Client: How does a binder hold on to a stretch of beta sheet where greasy side chains lie among charged and polar ones? My target is a DUF695 domain-containing protein from Azospirillum, possibly a single domain of it.

Target sequence: MVQPLPPPYEFRFIDKDPYRMCMTDISIDLELNQIISAAALLDSRTSELLHGIHVYDVDLDDGWTHYDRRRAKDAYHPDVKPAVLDLLHEGTRLLLERYKPQQVVCRTEEPTPLGELPARFQETIRFLESQGYKRQFLYQDEEDRWHWECERQELP

Starting minibinder: MTRERLREVVAERSDAVLDIEVDGQPAKAVIVQLVDDEEGLTIRSAILFFTYEDGSKVAQPLTAAEAAELKDVVEAKLR

Co-folded model of the target and the binder:
Amino acid sequence: MVQPLPPPYEFRFIDKDPYRMCMTDISIDLELNQIISAAALLDSRTSELLHGIHVYDVDLDDGWTHYDRRRAKDAYHPDVKPAVLDLLHEGTRLLLERYKPQQVVCRTEEPTPLGELPARFQETIRFLESQGYKRQFLYQDEEDRWHWECERQELP
Amino acid sequence: MTRERLREVVAERSDAVLDIEVDGQPAKAVIVQLVDDEEGLTIRSAILFFTYEDGSKVAQPLTAAEAAELKDVVEAKLR
């Protein structure tokens, strides 16, 4: 049985070189003994920025992240669903504020239909721009995955 | 868990799992936020996971006040 965790959501940082993570807990799965979190990750070696749903298994003392929240939507309670994107963006904002990387690079985990970047990823690009990271590149690779690369702008 | 490991968790604000007792009932305490400084140990956020003899399970997310009450139990476990 999955149970929601109520707001307010407090974020914590986990810095295990080269990975820098920021996350907040959003659900508990009692049947699996798992804590489910909204998480953002910055890889300091590659400038890769990821966000997704982190699963911590209490019995195994081990965790893993699903970097496409749609693939992990059944891992957390439906009552937290409206907040998930905002929480992923807030974790990302906190990472960018703390570490101020000059560049961030992102990619989708799955192929997308030919010709158009889905709206949910356009929201993420707009979010990065609101944080002062202007998109310099947007392209699909040979496996039809979208990539975007953004550069930090000086504040006016 | 050793005291050294707990200090790493505090420094990184990562999860730590301890086997404890709460009012005689075994539980796993997942420490979500912890401060360990010269003023001592403060648990700011935790979730307790209980498994009873009949196999039923309960998770209890703690308020900050409830989490702070685990201090003595957690410190005893780290000896």

Consultant: It has to cover nonpolar surface without leaving polar groups cut off from both water and partners. Every effect on binding here comes from a calculation rather than an experiment, and the structures are computed too. Each candidate is compared with the template, meaning the best design so far.

Client: What does the replacement R13Y do?

Consultant: Binder Arg13, in the first helix, only grazes target Arg12 and Ile14. The candidate scores level with the template, which stays. The tyrosine version cannot be placed reliably, so its contacts are unknown.

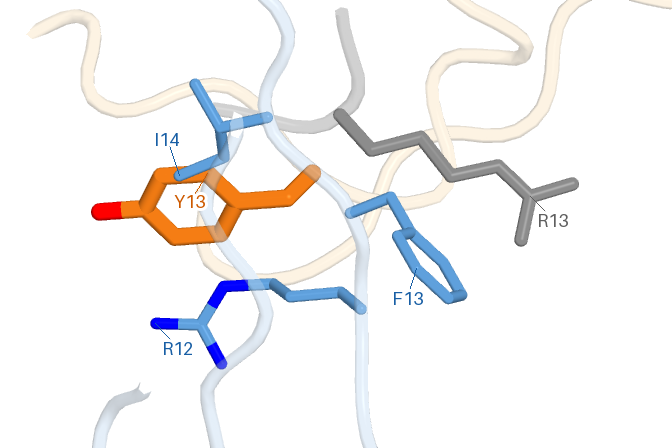
R13Y near target Arg12, Phe13 and Ile14, with the old side chain gray, the new one orange and target residues blue. Each close-up shows one of several predicted models, with close polar atoms joined by dashes; only those that persist from model to model count as bonds in the text.

Client: And Q33N?

Consultant: Gln33, on the binder's second strand, brushes target Glu10, Phe11 and Arg12. This also scores about even and is not kept. The shorter asparagine makes no lasting contact, which suggests those light touches matter little in this template.

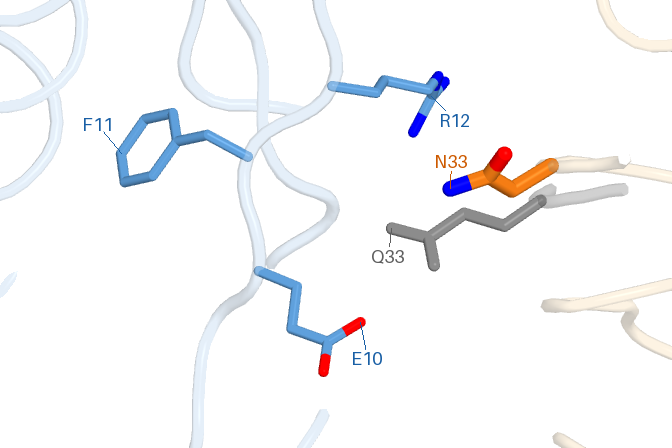
Q33N beside target Glu10, Phe11 and Arg12.

Client: How about F49M?

Consultant: Phe49, on the binder's third strand, rests against target Ile28, Asn33, Ile35 and Val58. Methionine scores below the template. There is no trustworthy pose, but a flexible chain may cover this largely nonpolar patch less well than a flat ring.

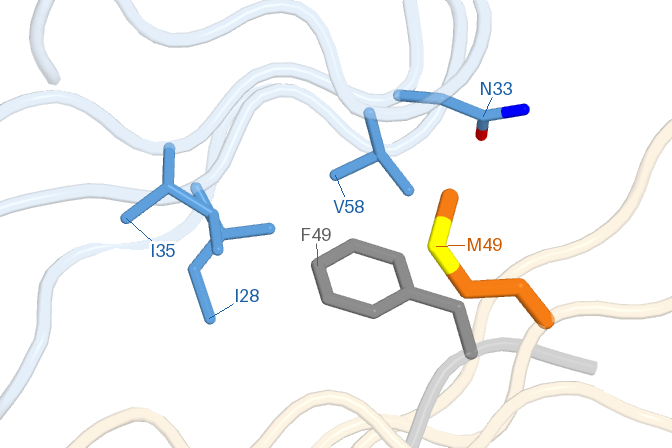
F49M among target Ile28, Asn33, Ile35 and Val58.

Client: What happens with D15Q/V17T?

Consultant: Binder Asp15, in a loop, forms a salt bridge with target Arg12, while binder Val17, on the first strand, leans on target Tyr56. The pair scores far above the template and takes its place.

The binder shifts. Its Gln15 lies against target Tyr56, and its Thr17 hydrogen-bonds to that tyrosine and makes backbone hydrogen bonds to both Tyr56 and target Asp61. Binder Val30 also reaches Tyr56 and binder Lys57 meets target Leu30, though binder Pro61 leaves target Ile28. Threonine keeps valine's strand-friendly branching and adds a hydroxyl, which plausibly suits this spot, but neither replacement can be credited alone.

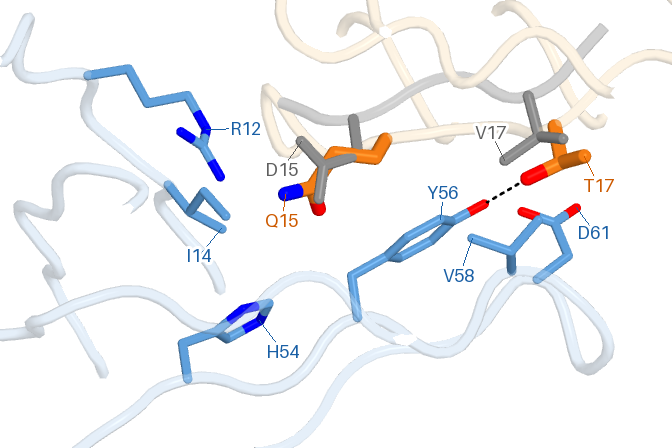
D15Q/V17T with target Arg12, His54, Tyr56 and Asp61.

Client: From there, E12Y/T17W?

Consultant: Glu12, in the binder's first helix, shares a backbone hydrogen bond with target Asp15 and touches target Lys16. Binder Thr17 has the bonds just described. The result scores far below the template, with no dependable pose. A bulky tryptophan may disrupt the bonding around target Tyr56, though the new tyrosine could also be responsible.

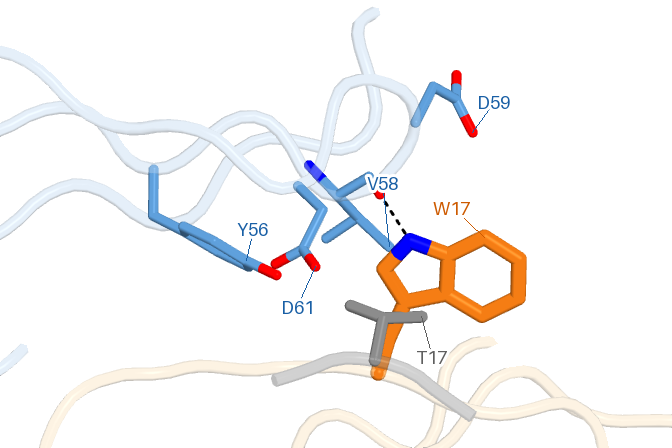
T17W near target Tyr56, Val58, Asp59 and Asp61.

Client: What of V58E?

Consultant: The binder's Val58, on its fourth strand, only skims target Leu30. Glutamate scores above the template and is carried forward. It hardly touches Leu30 either, but binder Arg13 gains salt bridges with target Asp61 and Asp62. The benefit may therefore be indirect, since the local contacts do not explain it.

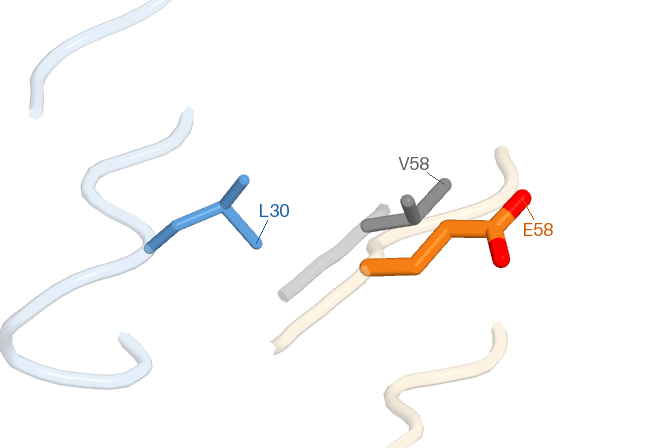
V58E next to target Leu30.

Client: And Q33I?

Consultant: In this template, binder Gln33 sits against target Arg12. Isoleucine scores far below it and holds no steady contact. Binder Gln15 gains a hydrogen bond to Arg12, but binder Arg13 loses its salt bridges and a hydrogen bond to the backbone of target Asp61. Asparagine also lacks contact yet is tolerated in the starting design, so polarity may matter here, or the position may count for more in the shifted pose.

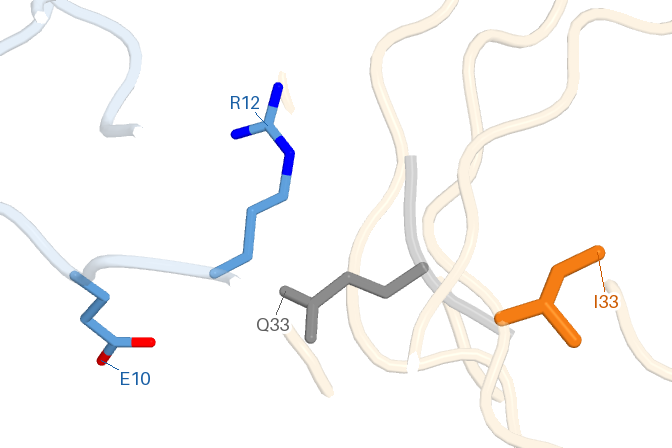
Q33I beside target Glu10 and Arg12.

Client: How does Q15V/K28S fare?

Consultant: Binder Gln15 contacts target Tyr56, and Lys28, on the binder's second strand, lies against target Val58. This candidate scores far below the template. Valine still touches Tyr56, but serine makes no stable contact. Binder Thr17 loses its backbone hydrogen bonds, and binder Arg13 its bridge to target Asp62. Losing lysine's long chain may uncover Val58, or a branched valine may strain the loop; the two effects cannot be separated.

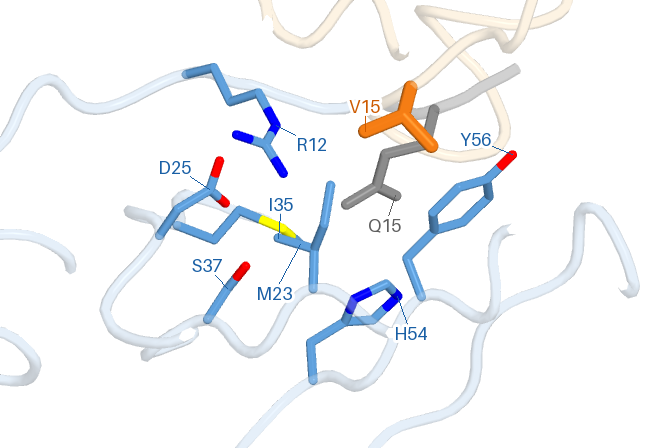
Q15V with target Arg12, Met23, His54 and Tyr56.

Client: What about S14G?

Consultant: Ser14, in the binder's loop, hydrogen-bonds to target Arg12 and nestles against it and target Ile14. Glycine scores above the template, so it is adopted. Its backbone hydrogen-bonds to Arg12, and binder Gln15 gains a bond to the same arginine. The gain comes despite binder Thr17 losing its backbone bonds and binder Arg13 its bridge to target Asp61. Glycine's flexibility probably lets the loop settle around the target's arginine.

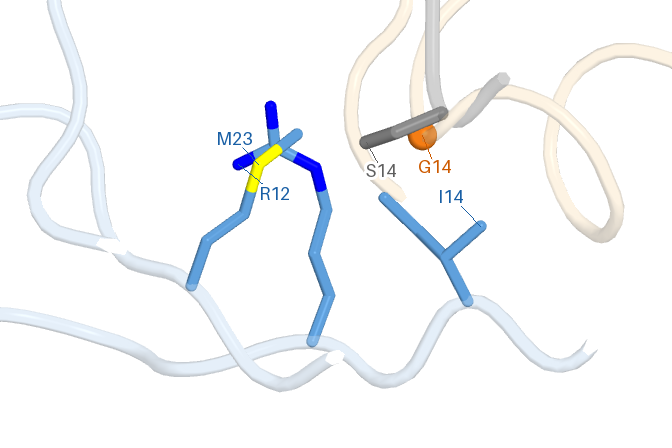
S14G near target Arg12, Ile14 and Met23.

Client: And V32F/P61W?

Consultant: Val32, on the binder's second strand, touches target Arg12, and Pro61, on its fourth, touches target Leu5. Together the replacements score on a par with the template, which is retained. Both keep those partners, while phenylalanine adds target Asp25 and Ile35 and tryptophan adds target Ile28. Wider contact need not mean stronger predicted binding.

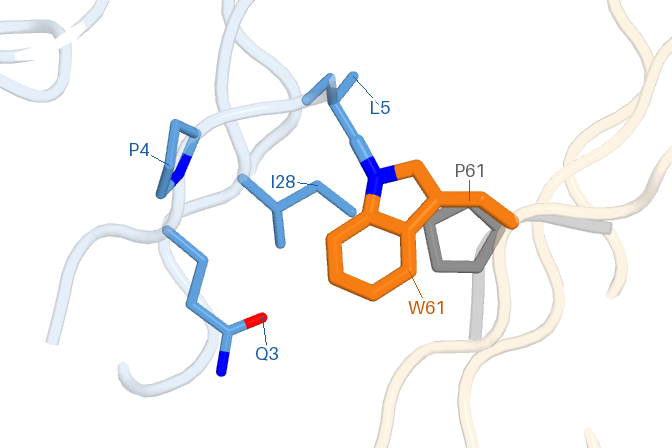
P61W with target Gln3, Pro4, Leu5 and Ile28.

Client: What does G14A do?

Consultant: Binder Gly14 offers its backbone to target Arg12. Alanine scores below the template. It touches target Ile14 and Met23 in place of that hydrogen bond, suggesting that even a methyl group changes how the loop sits.

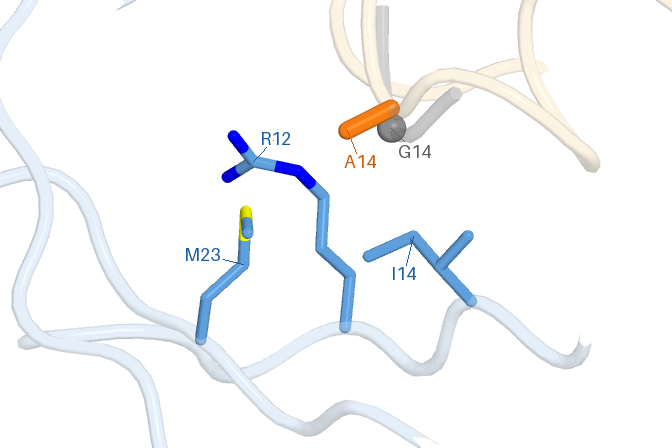
G14A near target Arg12, Ile14 and Met23.

Client: And F49Y?

Consultant: Binder Phe49 still covers target Ile28, Asn33, Ile35 and Val58. With tyrosine, the design scores far below the template. The ring keeps those neighbors, adds target Leu30 and hydrogen-bonds to the backbone of target Gln34. Binder Pro61 regains target Ile28, while binder Lys57 loses Leu30. These contacts do not obviously explain the drop, but stripping water from the hydroxyl may cost more than its new bond repays.

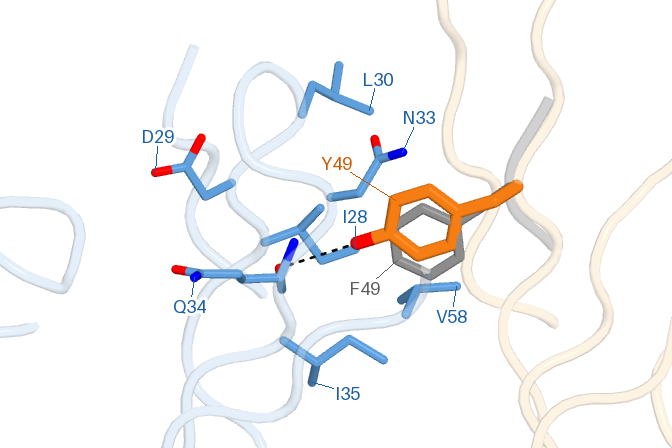
F49Y among target Ile28, Leu30, Asn33, Gln34, Ile35 and Val58.

Client: How about Q15F/I20V?

Consultant: Binder Gln15 bonds to target Arg12 and touches target Tyr56, whereas Ile20, on the binder's first strand, has no consistent target partner. The candidate scores about the same, leaving the template unchanged. Phenylalanine spreads over target Arg12, Met23, Asp25, Ile35, His54 and Tyr56, and the valine stays out of contact. Broader packing may simply offset the lost hydrogen bond.

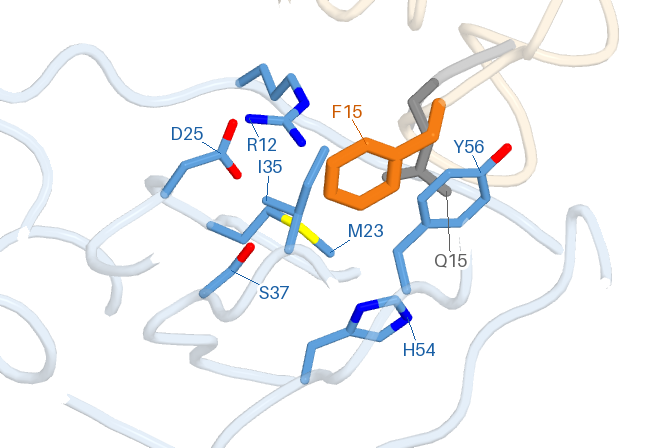
Q15F with target Arg12, Met23, Asp25, Ile35, His54 and Tyr56.

Client: What happens with G14V/V30I?

Consultant: Binder Gly14 has its backbone bond to target Arg12, and Val30, on the binder's second strand, fits against target Ile35, Tyr56 and Val58. The pair scores far below the template. The binder moves, with isoleucine keeping the same partners and Val14 meeting Tyr56. Binder Gln15 loses both Arg12 and Tyr56, and binder Lys57 slips off target Leu30. Given the alanine result, crowding in the loop is a likely cause, although isoleucine may contribute.

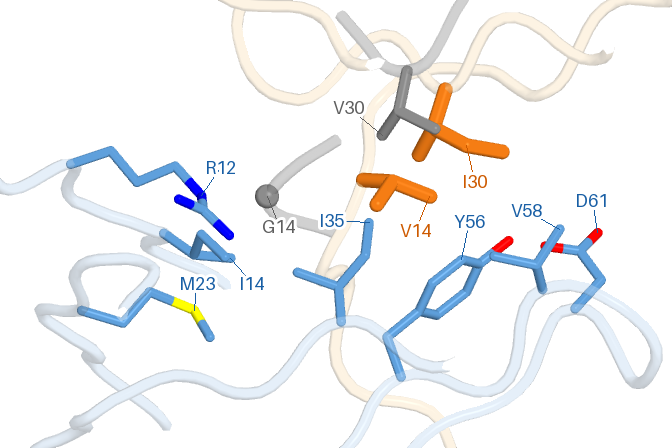
G14V/V30I with target Arg12, Ile35, Tyr56 and Val58.

Client: And E58L?

Consultant: Binder Glu58 makes only glancing contact with target Leu30. Leucine scores level with it, so glutamate stays. The new side chain is just as marginal, which suggests that glutamate's advantage over valine does not depend on its charge.

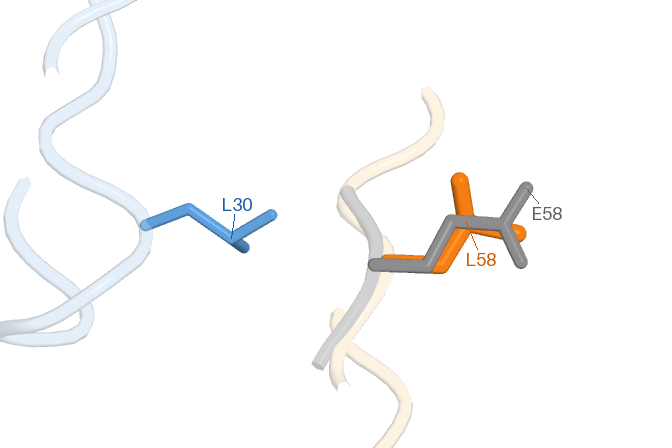
E58L next to target Leu30.

Client: What about A59V?

Consultant: Ala59, on the binder's fourth strand, lies against target Ile28 and Leu30. Valine scores neither clearly above nor below the template and is not adopted. It touches the same residues, so there seems to be room for a little more bulk but no reward for it.

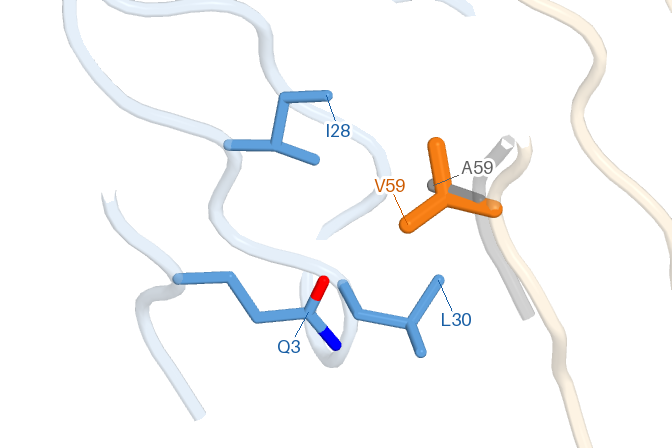
A59V near target Gln3, Ile28 and Leu30.

Client: Which design is best overall?

Consultant: The one carrying S14G/D15Q/V17T/V58E. It scores far above the start, and its interface is predicted with confidence.

Its sequence: MTRERLREVVAERGQATLDIEVDGQPAKAVIVQLVDDEEGLTIRSAILFFTYEDGSKEAQPLTAAEAAELKDVVEAKLR

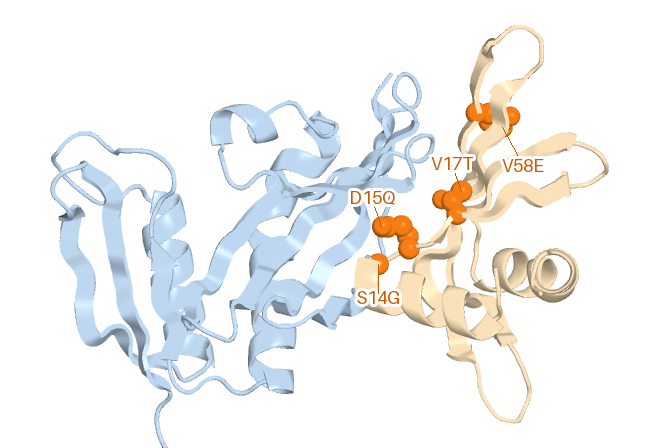
The final complex, with the target pale blue, the binder pale orange and the side chains that differ from the start as orange spheres.

Client: So what does this target want from a binder?

Consultant: The predictions favor a nonpolar center, with binder Val30, Ile47 and Phe49 covering the patch formed by target Ile28, Ile35 and Val58. Around it, binder Lys28 lies on target Val58, binder Lys57 and Ala59 meet target Leu30, and binder Pro61 touches target Leu5. That Lys57 also bonds to the backbone of target Glu31.

Toward target Arg12 and Tyr56, they favor glycine at binder position 14, with Gln15 and Thr17 supplying hydrogen bonds, though phenylalanine appears tolerated at 15. At binder position 58, either glutamate or leucine serves.

In the binder, they argue against methionine and especially tyrosine at 49, side chains at 14, and isoleucine in place of Gln33. E12Y/T17W and Q15V/K28S are disfavored as pairs, and extra bulk at 32, 59 and 61 brings no predicted gain in binding.